User: What surface does this nanobody cover on its target, a mite group 2 allergen Gly d 2.02-like protein from Diabrotica?

Target: MNYYHVLTVLVVLVGYSSSTRVLQCPSGGALPTVEIVSNNVRCVQSPCMVYSGAPAYININFTATDNMPSITPKYIATSFGLPVPYPVGSNACPEITNVVCPITKGQLVSYTHKMVIPFFLPRITVGLSITFVNDADKSEIFCFTTDVQVQ

Starting nanobody: QVQLVESGGGLVQTGGSLRLSCAASGRTSSILLMGWFRQAPGKEREFVSSIFWSVGITFYANSVKGRFTISRDNAKNTVYLQMNSLKAEDTAVYYCAAHDPLAEEDDENEGGVYWGQGTQVTVSS

Backbone model:
């Protein structure tokens, strides 16, 4: 590789991380790869900025550690210390973009969710936690948390 | 799929009180938030108050904080707005709204938001 190719690779690795740094839930399990995008801006780390009346995209990637017939997503918005269930449906499989349920152990799984931020909220910060549950045995696949700041 | 019916608007003197009601019907099982907006003539619709349906956490615009109280009766699928210490600047059409994150966009909603037809509140001296 020539000098420019080496510099280009280093700049891309340092300057263009697509990951959002998220926190473990108290359960302490391994984290998936998360990317949160709002207004075409990737969130680097908590808090993630989102905009009233506009979509935010939540992209999640993980490797299946077991066979999974389907996946239950659980979104919790914590406001003033109180957990509020956020409706996302009972099945994550329709929002998986690269493979089809049932999921086989060892498969990479890519999930995308479009969340429209309602006009109903003033400028607040809400704690968002997202848990995926394996429907075979109700075990936790992962859980992560981040703060979301509504503009 | 969700219908919202407001009631309780009317004419009231400055310093008076009024209570608005909004009854929701139809597919209400995935409503996240209900709230009130208002629009005075020649102005944009503005946020007044909202409530998380499942847990009763409330939010208020700064202009109404301390004077207005939002509440809910989940058994009746109804949200209320108690308006006290009314001022001339509170004169507007008040709209009830509901946000359902699972609703598909269609002609009857705007990104999962359903609106009532509005109720007039007029505050006179």
């Amino acid at each position: 590789m020539n000098y420019y190719h080496v510099l280009t690779v280093l700049v891309v690795l340092v300057g263009y991380s697509s990951s959002t740094r998220v926190l473990q839930c108290p359960s302490g399990g391994a984290l998936p790869t998360v990317e949160i995008v709002s207004n075409n801006v990737r969130c680097v780390q908590s808090p993630c900025m989102v905009y009233s009346g506009a979509p935010a995209y939540i992209n999640i990637n993980f490797t299946a550690t077991d066979n999974m017939p389907s996946i239950t997503p659980k979104y919790i918005a914590t406001s003033f210390g109180l957990p509020v269930p956020y409706p996302v449906g009972s099945n994550a499989c329709p929002e998986i973009t690269n493979v089809v349920c049932p999921i086989t152990k060892g498969q990479l799984v890519s999930y995308t969710h479009k969340m429209v931020i309602p006009f109903f909220l003033p400028r607040i910060t809400v704690g968002l936690s997202i848990t995926f549950v394996n429907d075979a045995d109700k075990s936790e696949i992962f859980c992560f948390t981040t703060d979301v700041q509504v503009q | 799929q969700v219908q919202l019916v407001e009631s309780g608007g009317g004419l009231v003197q400055t310093g008076g009180s009024l209570r608005l009601s909004c009854a929701a019907s139809g597919r209400t099982s995935s409503i996240l938030l209900m709230g009130w907006f208002r629009q005075a003539p020649g102005k944009e619709r503005e946020f007044v108050s909202s409530i998380f349906w499942s847990v009763g956490i409330t939010f208020y615009a700064n202009s109404v904080k301390g004077r207005f109280t939002i509440s809910r009766d989940n058994a009746k699928n109804t949200v209320y707005l108690q308006m006290n210490s009314l001022k001339a600047e509170d004169t507007a059409v008040y709209y009830c709204a509901a946000h359902d994150p699972l609703a598909e966009e269609d002609d009857e909603n705007e990104g999962g938001v359903y609106w009532g037809q509005g109720t007039q509140v007029t505050v006179s001296s």

Model: It covers two largely hydrophobic stretches of strand and loop, target S79 to G89 and P118 to I124, using all three CDRs and some framework. Numbering is sequential along each chain, with no antibody scheme. Every structure and outcome here is computed rather than measured. Each mutant is compared with the reference, the best design so far.

User: How does predicted affinity change with nanobody substitutions L32F and H99K?

Model: It falls sharply. Originally, CDR1's L32 rests on target Y86 and P87, and CDR3's H99 on target P118 and F120. The mutant has no reliable pose, though a charged lysine may suit that nonpolar patch poorly.

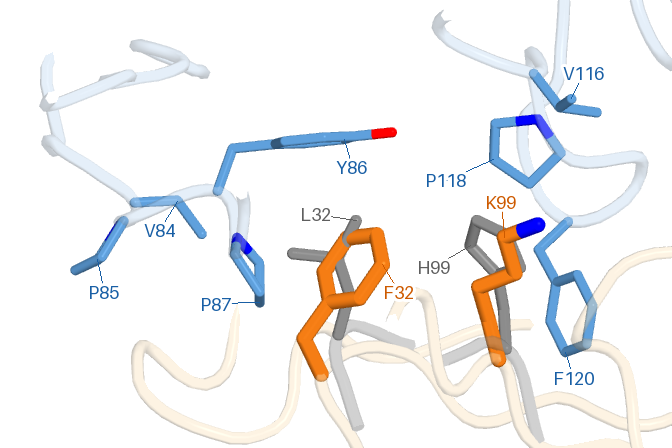
L32F and H99K overlaid on the earlier pose near Y86 and F120, with old side chains gray, new ones orange and target residues blue. Dashes in these pictures mark polar contacts in a single prediction; a bond that most other predictions lack is treated as absent in the text.

User: Should G35L with H99L be considered a gain-of-binding mutant?

Model: No, it loses much predicted binding, and its placement is uncertain. G35 in CDR1 grazes target F120, perhaps leaving no room for a side chain, but losing the H99 ring could also matter.

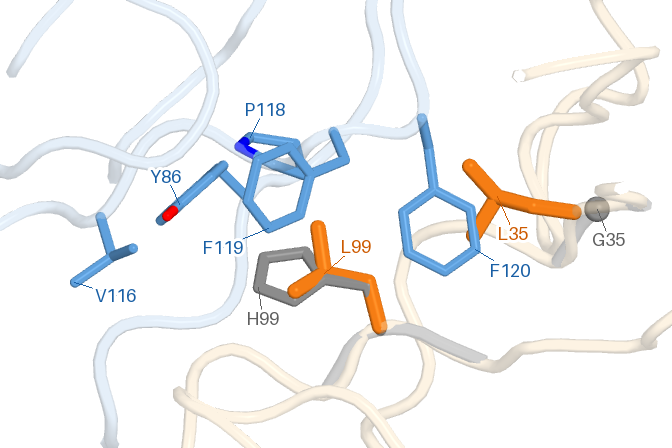
G35L and H99L overlaid on the earlier pose near P118, F119 and F120.

User: Assume S30M and G35L are introduced. Is binding predicted to drop?

Model: Yes, steeply, again without a dependable pose. S30 in CDR1 normally touches target P87. The recurrence of G35L casts suspicion on it without isolating it.

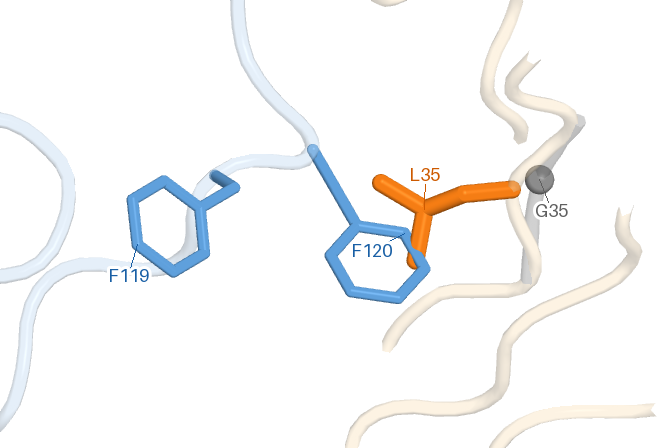
G35L overlaid on the earlier pose beside F119 and F120.

User: What do L32F and L33I do to predicted affinity?

Model: It rises, and this mutant becomes the reference. F32 keeps target Y86 and P87 and adds V84, P85 and P118, while I33 keeps leucine's contacts with target P118, F120 and L121. The broad ring bridging both stretches is the likelier contributor.

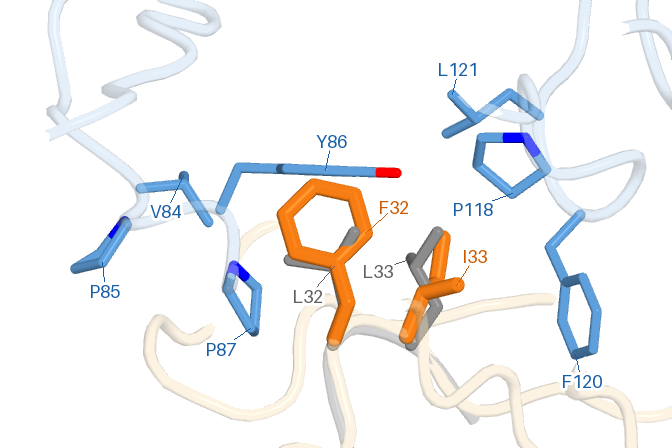
L32F and L33I against V84 through P87, P118, F120 and L121.

User: Do F32K and E104L gain binding?

Model: No, they bring a large predicted loss, with no trustworthy pose. Lysine replaces the bridging ring with a charge, plausibly a poor match for valine and prolines. CDR3's E104, which touches target V116, changes too and may share responsibility.

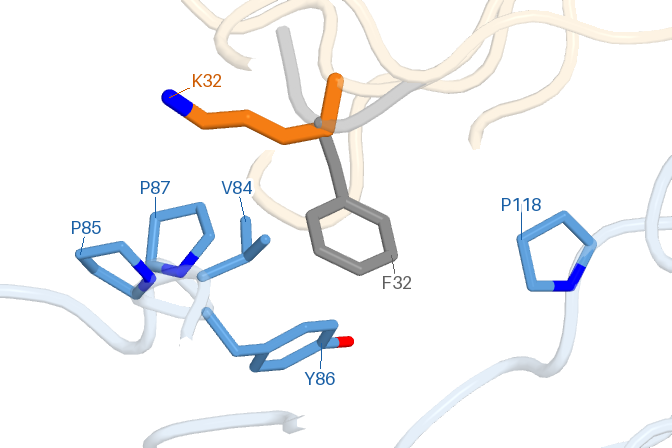
F32K near V84 through P87 and P118.

User: With F32L and H99F, is binding predicted to drop?

Model: No, it is predicted to stay about level, so the reference stands. L32 retreats to target Y86 and P87, while F99 adds target V116 to histidine's P118 and F120. A loss and a gain may cancel.

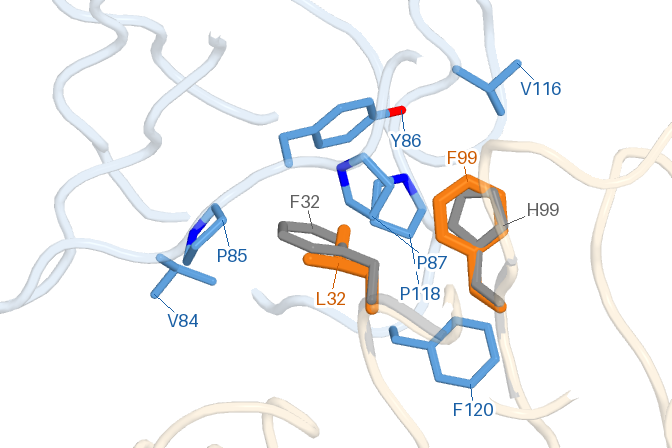
F32L and H99F near Y86, P87, V116, P118 and F120.

User: Describe the change in predicted affinity from H99F and G112N.

Model: It rises, and both substitutions carry forward. With F32 retained, F99 meets target Y86, V116, P118 and F120, a patch that seems suited to a nonpolar ring. CDR3's N112 only brushes target V116, where glycine has no stable contact, though it could affect loop shape.

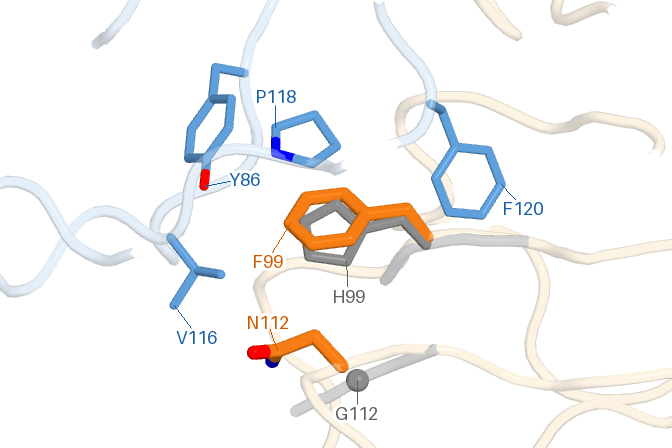
H99F and G112N near Y86, V116, P118 and F120.

User: Is I33L with V113T a gain-of-binding mutant?

Model: No, predicted binding is about neutral, and neither is kept. L33 has the same partners as isoleucine. In CDR3, T113 keeps target F119 but loses valine's contact with F120, while nanobody F99 picks up target I117.

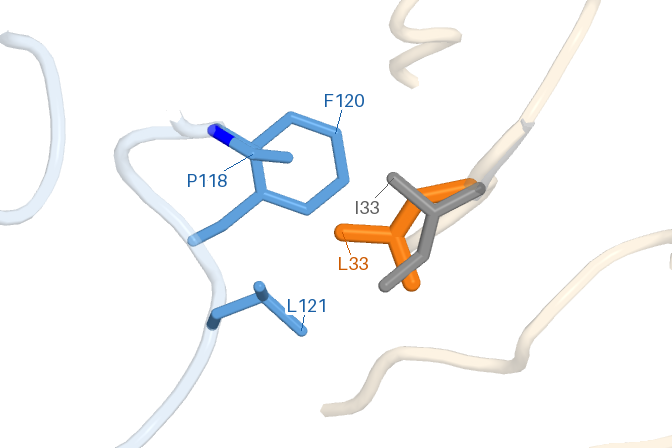
I33L beside P118, F120 and L121.

User: Suppose S54L, L102F and D107W go in. Does predicted binding drop?

Model: Yes, greatly. CDR2's L54 loses serine's faint touch on target V84 and P85. In CDR3, F102 merely retains target P87, V88 and G89, and position 107 still has no lasting contact. Nanobody S30, F32 and I33 each lose a partner, suggesting the added bulk disturbs CDR1's fit.

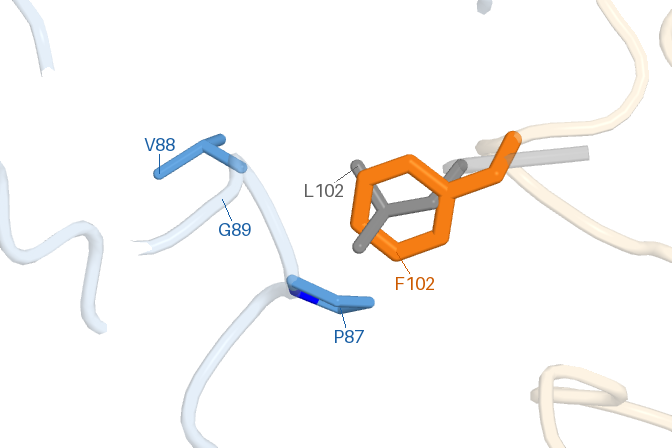
L102F beside P87, V88 and G89.

User: How does predicted affinity respond to I33L, M34V and V113Y?

Model: It rises, making this the reference. Y113 adds target P118 to valine's F119 and F120 and hydrogen-bonds to the F119 backbone. L33 keeps the same partners, and V34, like methionine, only skims target F120. Tyrosine plausibly drives the gain, even though nanobody S50 loses its hydrogen bond to the target F120 backbone and F59 loses target F80 and L121.

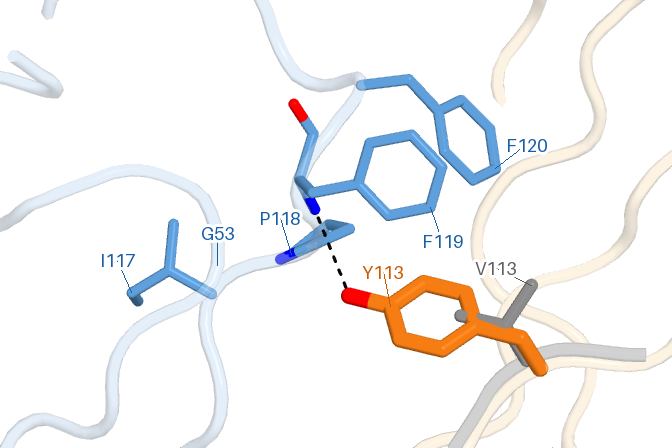
V113Y near G53 and I117 through F120.

User: Would P101F with N112D count as a gain of binding?

Model: No, predicted binding is much weaker, so the reference stays. F101 reaches only proline's partners, target Y86 and P87, and D112 drifts from target V116. Nanobody E110 gains a salt bridge to target K114, but S30, F32 and F99 each lose a contact. Proline may help hold CDR3 in shape.

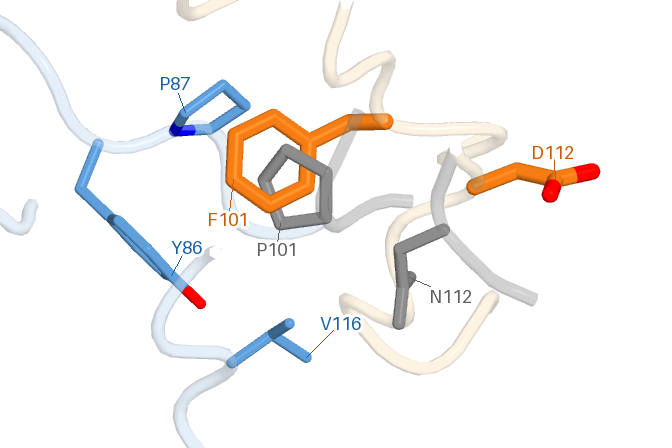
P101F and N112D near Y86, P87 and V116.

User: Assume S30A, G35L and I57L. Is binding predicted to drop?

Model: Yes, by a wide margin. A30 loosens from target P87, and CDR2's L57 keeps target F80 but loses S79 and L82. L35 grazes target F119 instead of F120, while nearby nanobody L33 loses target F120 and L121. That fits crowding at position 35, though any of the three could contribute.

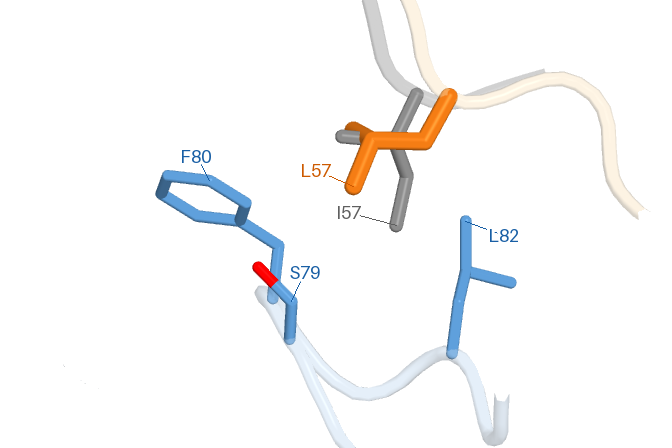
I57L beside S79, F80 and L82.

User: What happens to predicted affinity with F52L and Y113V?

Model: It falls sharply. CDR2's F52 spans target V84 and L121, whereas leucine holds neither. V113 gives up target P118 and the F119 hydrogen bond, and nanobody F32 and I57 also shed contacts. Both smaller side chains seem to lack the reach of the rings.

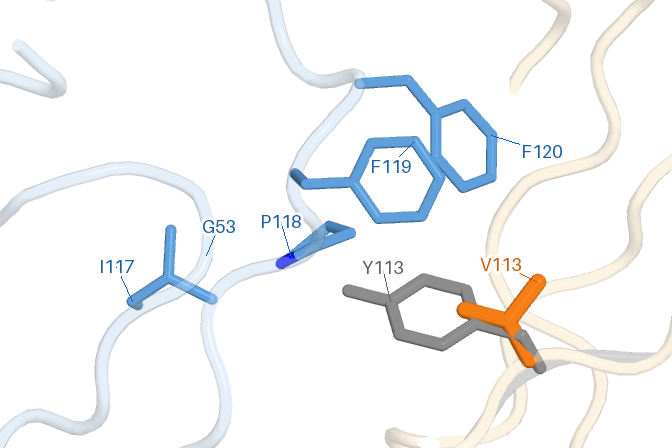
Y113V near G53 and I117 through F120.

User: Do L33F, S54R and F99Y make a gain-of-binding mutant?

Model: No, the model predicts a heavy loss. Y99 hydrogen-bonds to target Y86 and the V116 backbone, but it and F33 both lose target F120, as does nanobody S50. R54 loses serine's light contacts. The new polar bonds apparently cannot replace the hydrophobic packing.

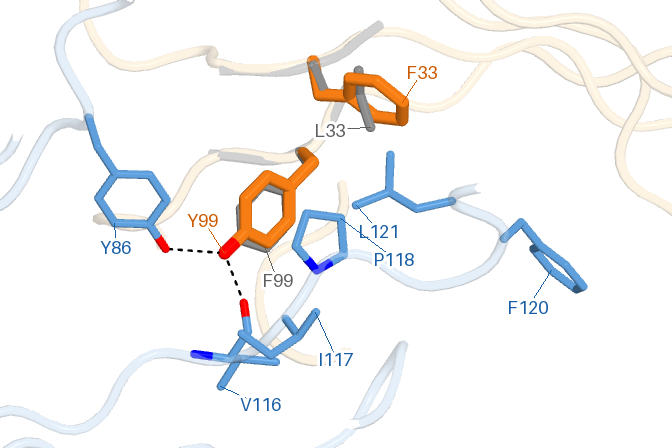
L33F and F99Y near Y86, V116, P118, F120 and L121.

User: If A98M and Y113F are introduced, does predicted binding drop?

Model: Yes, markedly. F113 still lies against target P118, F119 and F120 but lacks the hydroxyl for the backbone hydrogen bond. CDR3's M98 loses alanine's slight touch on target F120, and nanobody F32 and F99 each lose a partner. The hydroxyl may matter, but so may methionine's bulk.

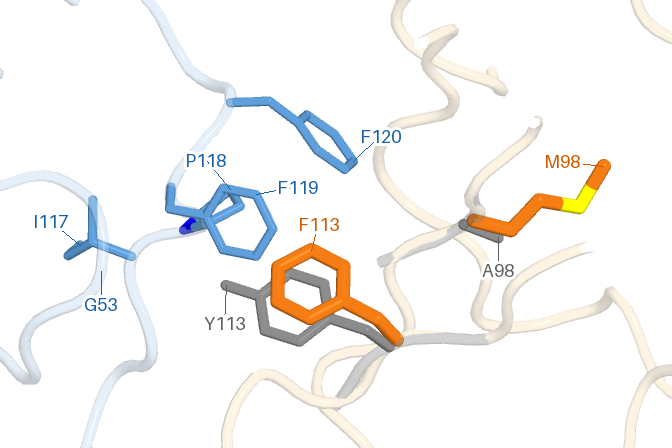
A98M and Y113F near G53 and I117 through F120.

User: Describe the predicted effect of F32L, V34M and Y113V on affinity.

Model: It falls far below the reference. L32 gives up target V84, P85 and P118, V113 loses target P118 and the hydrogen bond, and M34 still just skims target F120. Nanobody S50 and F59 regain their earlier interactions, evidently too little to offset the changes.

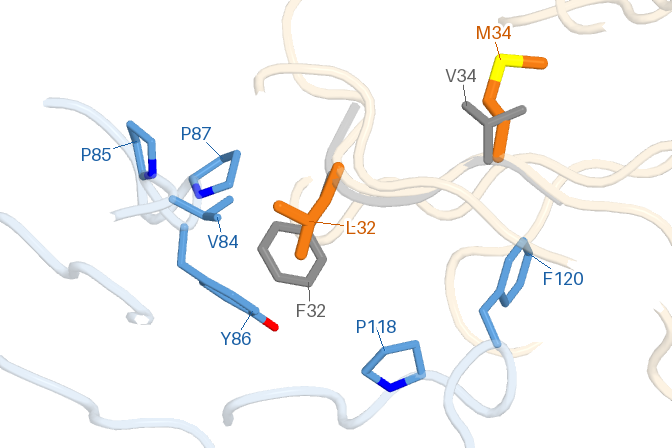
F32L and V34M near V84 through P87, P118 and F120.

User: Which design is best overall?

Model: The reference carrying L32F, M34V, H99F, G112N and V113Y, with position 33 back at leucine. Its modelled interface is confident, and it is predicted to bind far better than the start.

Final nanobody: QVQLVESGGGLVQTGGSLRLSCAASGRTSSIFLVGWFRQAPGKEREFVSSIFWSVGITFYANSVKGRFTISRDNAKNTVYLQMNSLKAEDTAVYYCAAFDPLAEEDDENEGNYYWGQGTQVTVSS

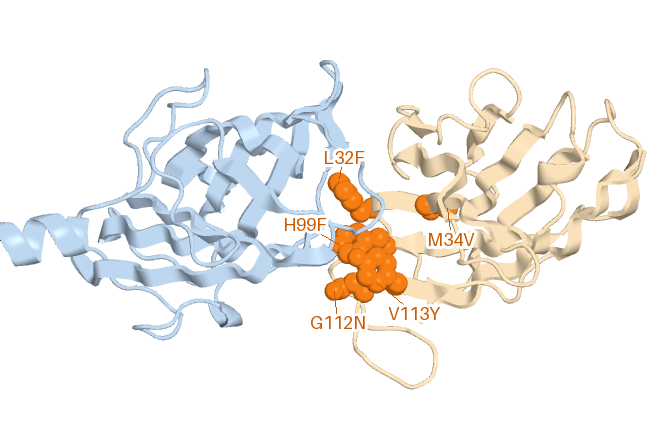
The final complex, target pale blue and nanobody pale orange, with side chains that differ from the start as orange spheres.

User: What does this target want from a binder?

Model: The predictions favor aromatic coverage of target V84 to P87 and P118 to L121. On the nanobody, that means phenylalanine at 32 and 99 to bridge the stretches, and tyrosine at 113 to pack and hydrogen-bond at target F119. Leucine or isoleucine suits 33. They also favor keeping nanobody F52, I57, P101 and L102, while framework F37, F47 and W115, never varied, rest against target F119 or F120.

They disfavor lysine at nanobody 32 or 99, leucine in place of G35, bulk that reaches no new partner, and polar bonds gained at the expense of packing on target F120. Because every mutant combines substitutions, these preferences for individual positions remain inferences.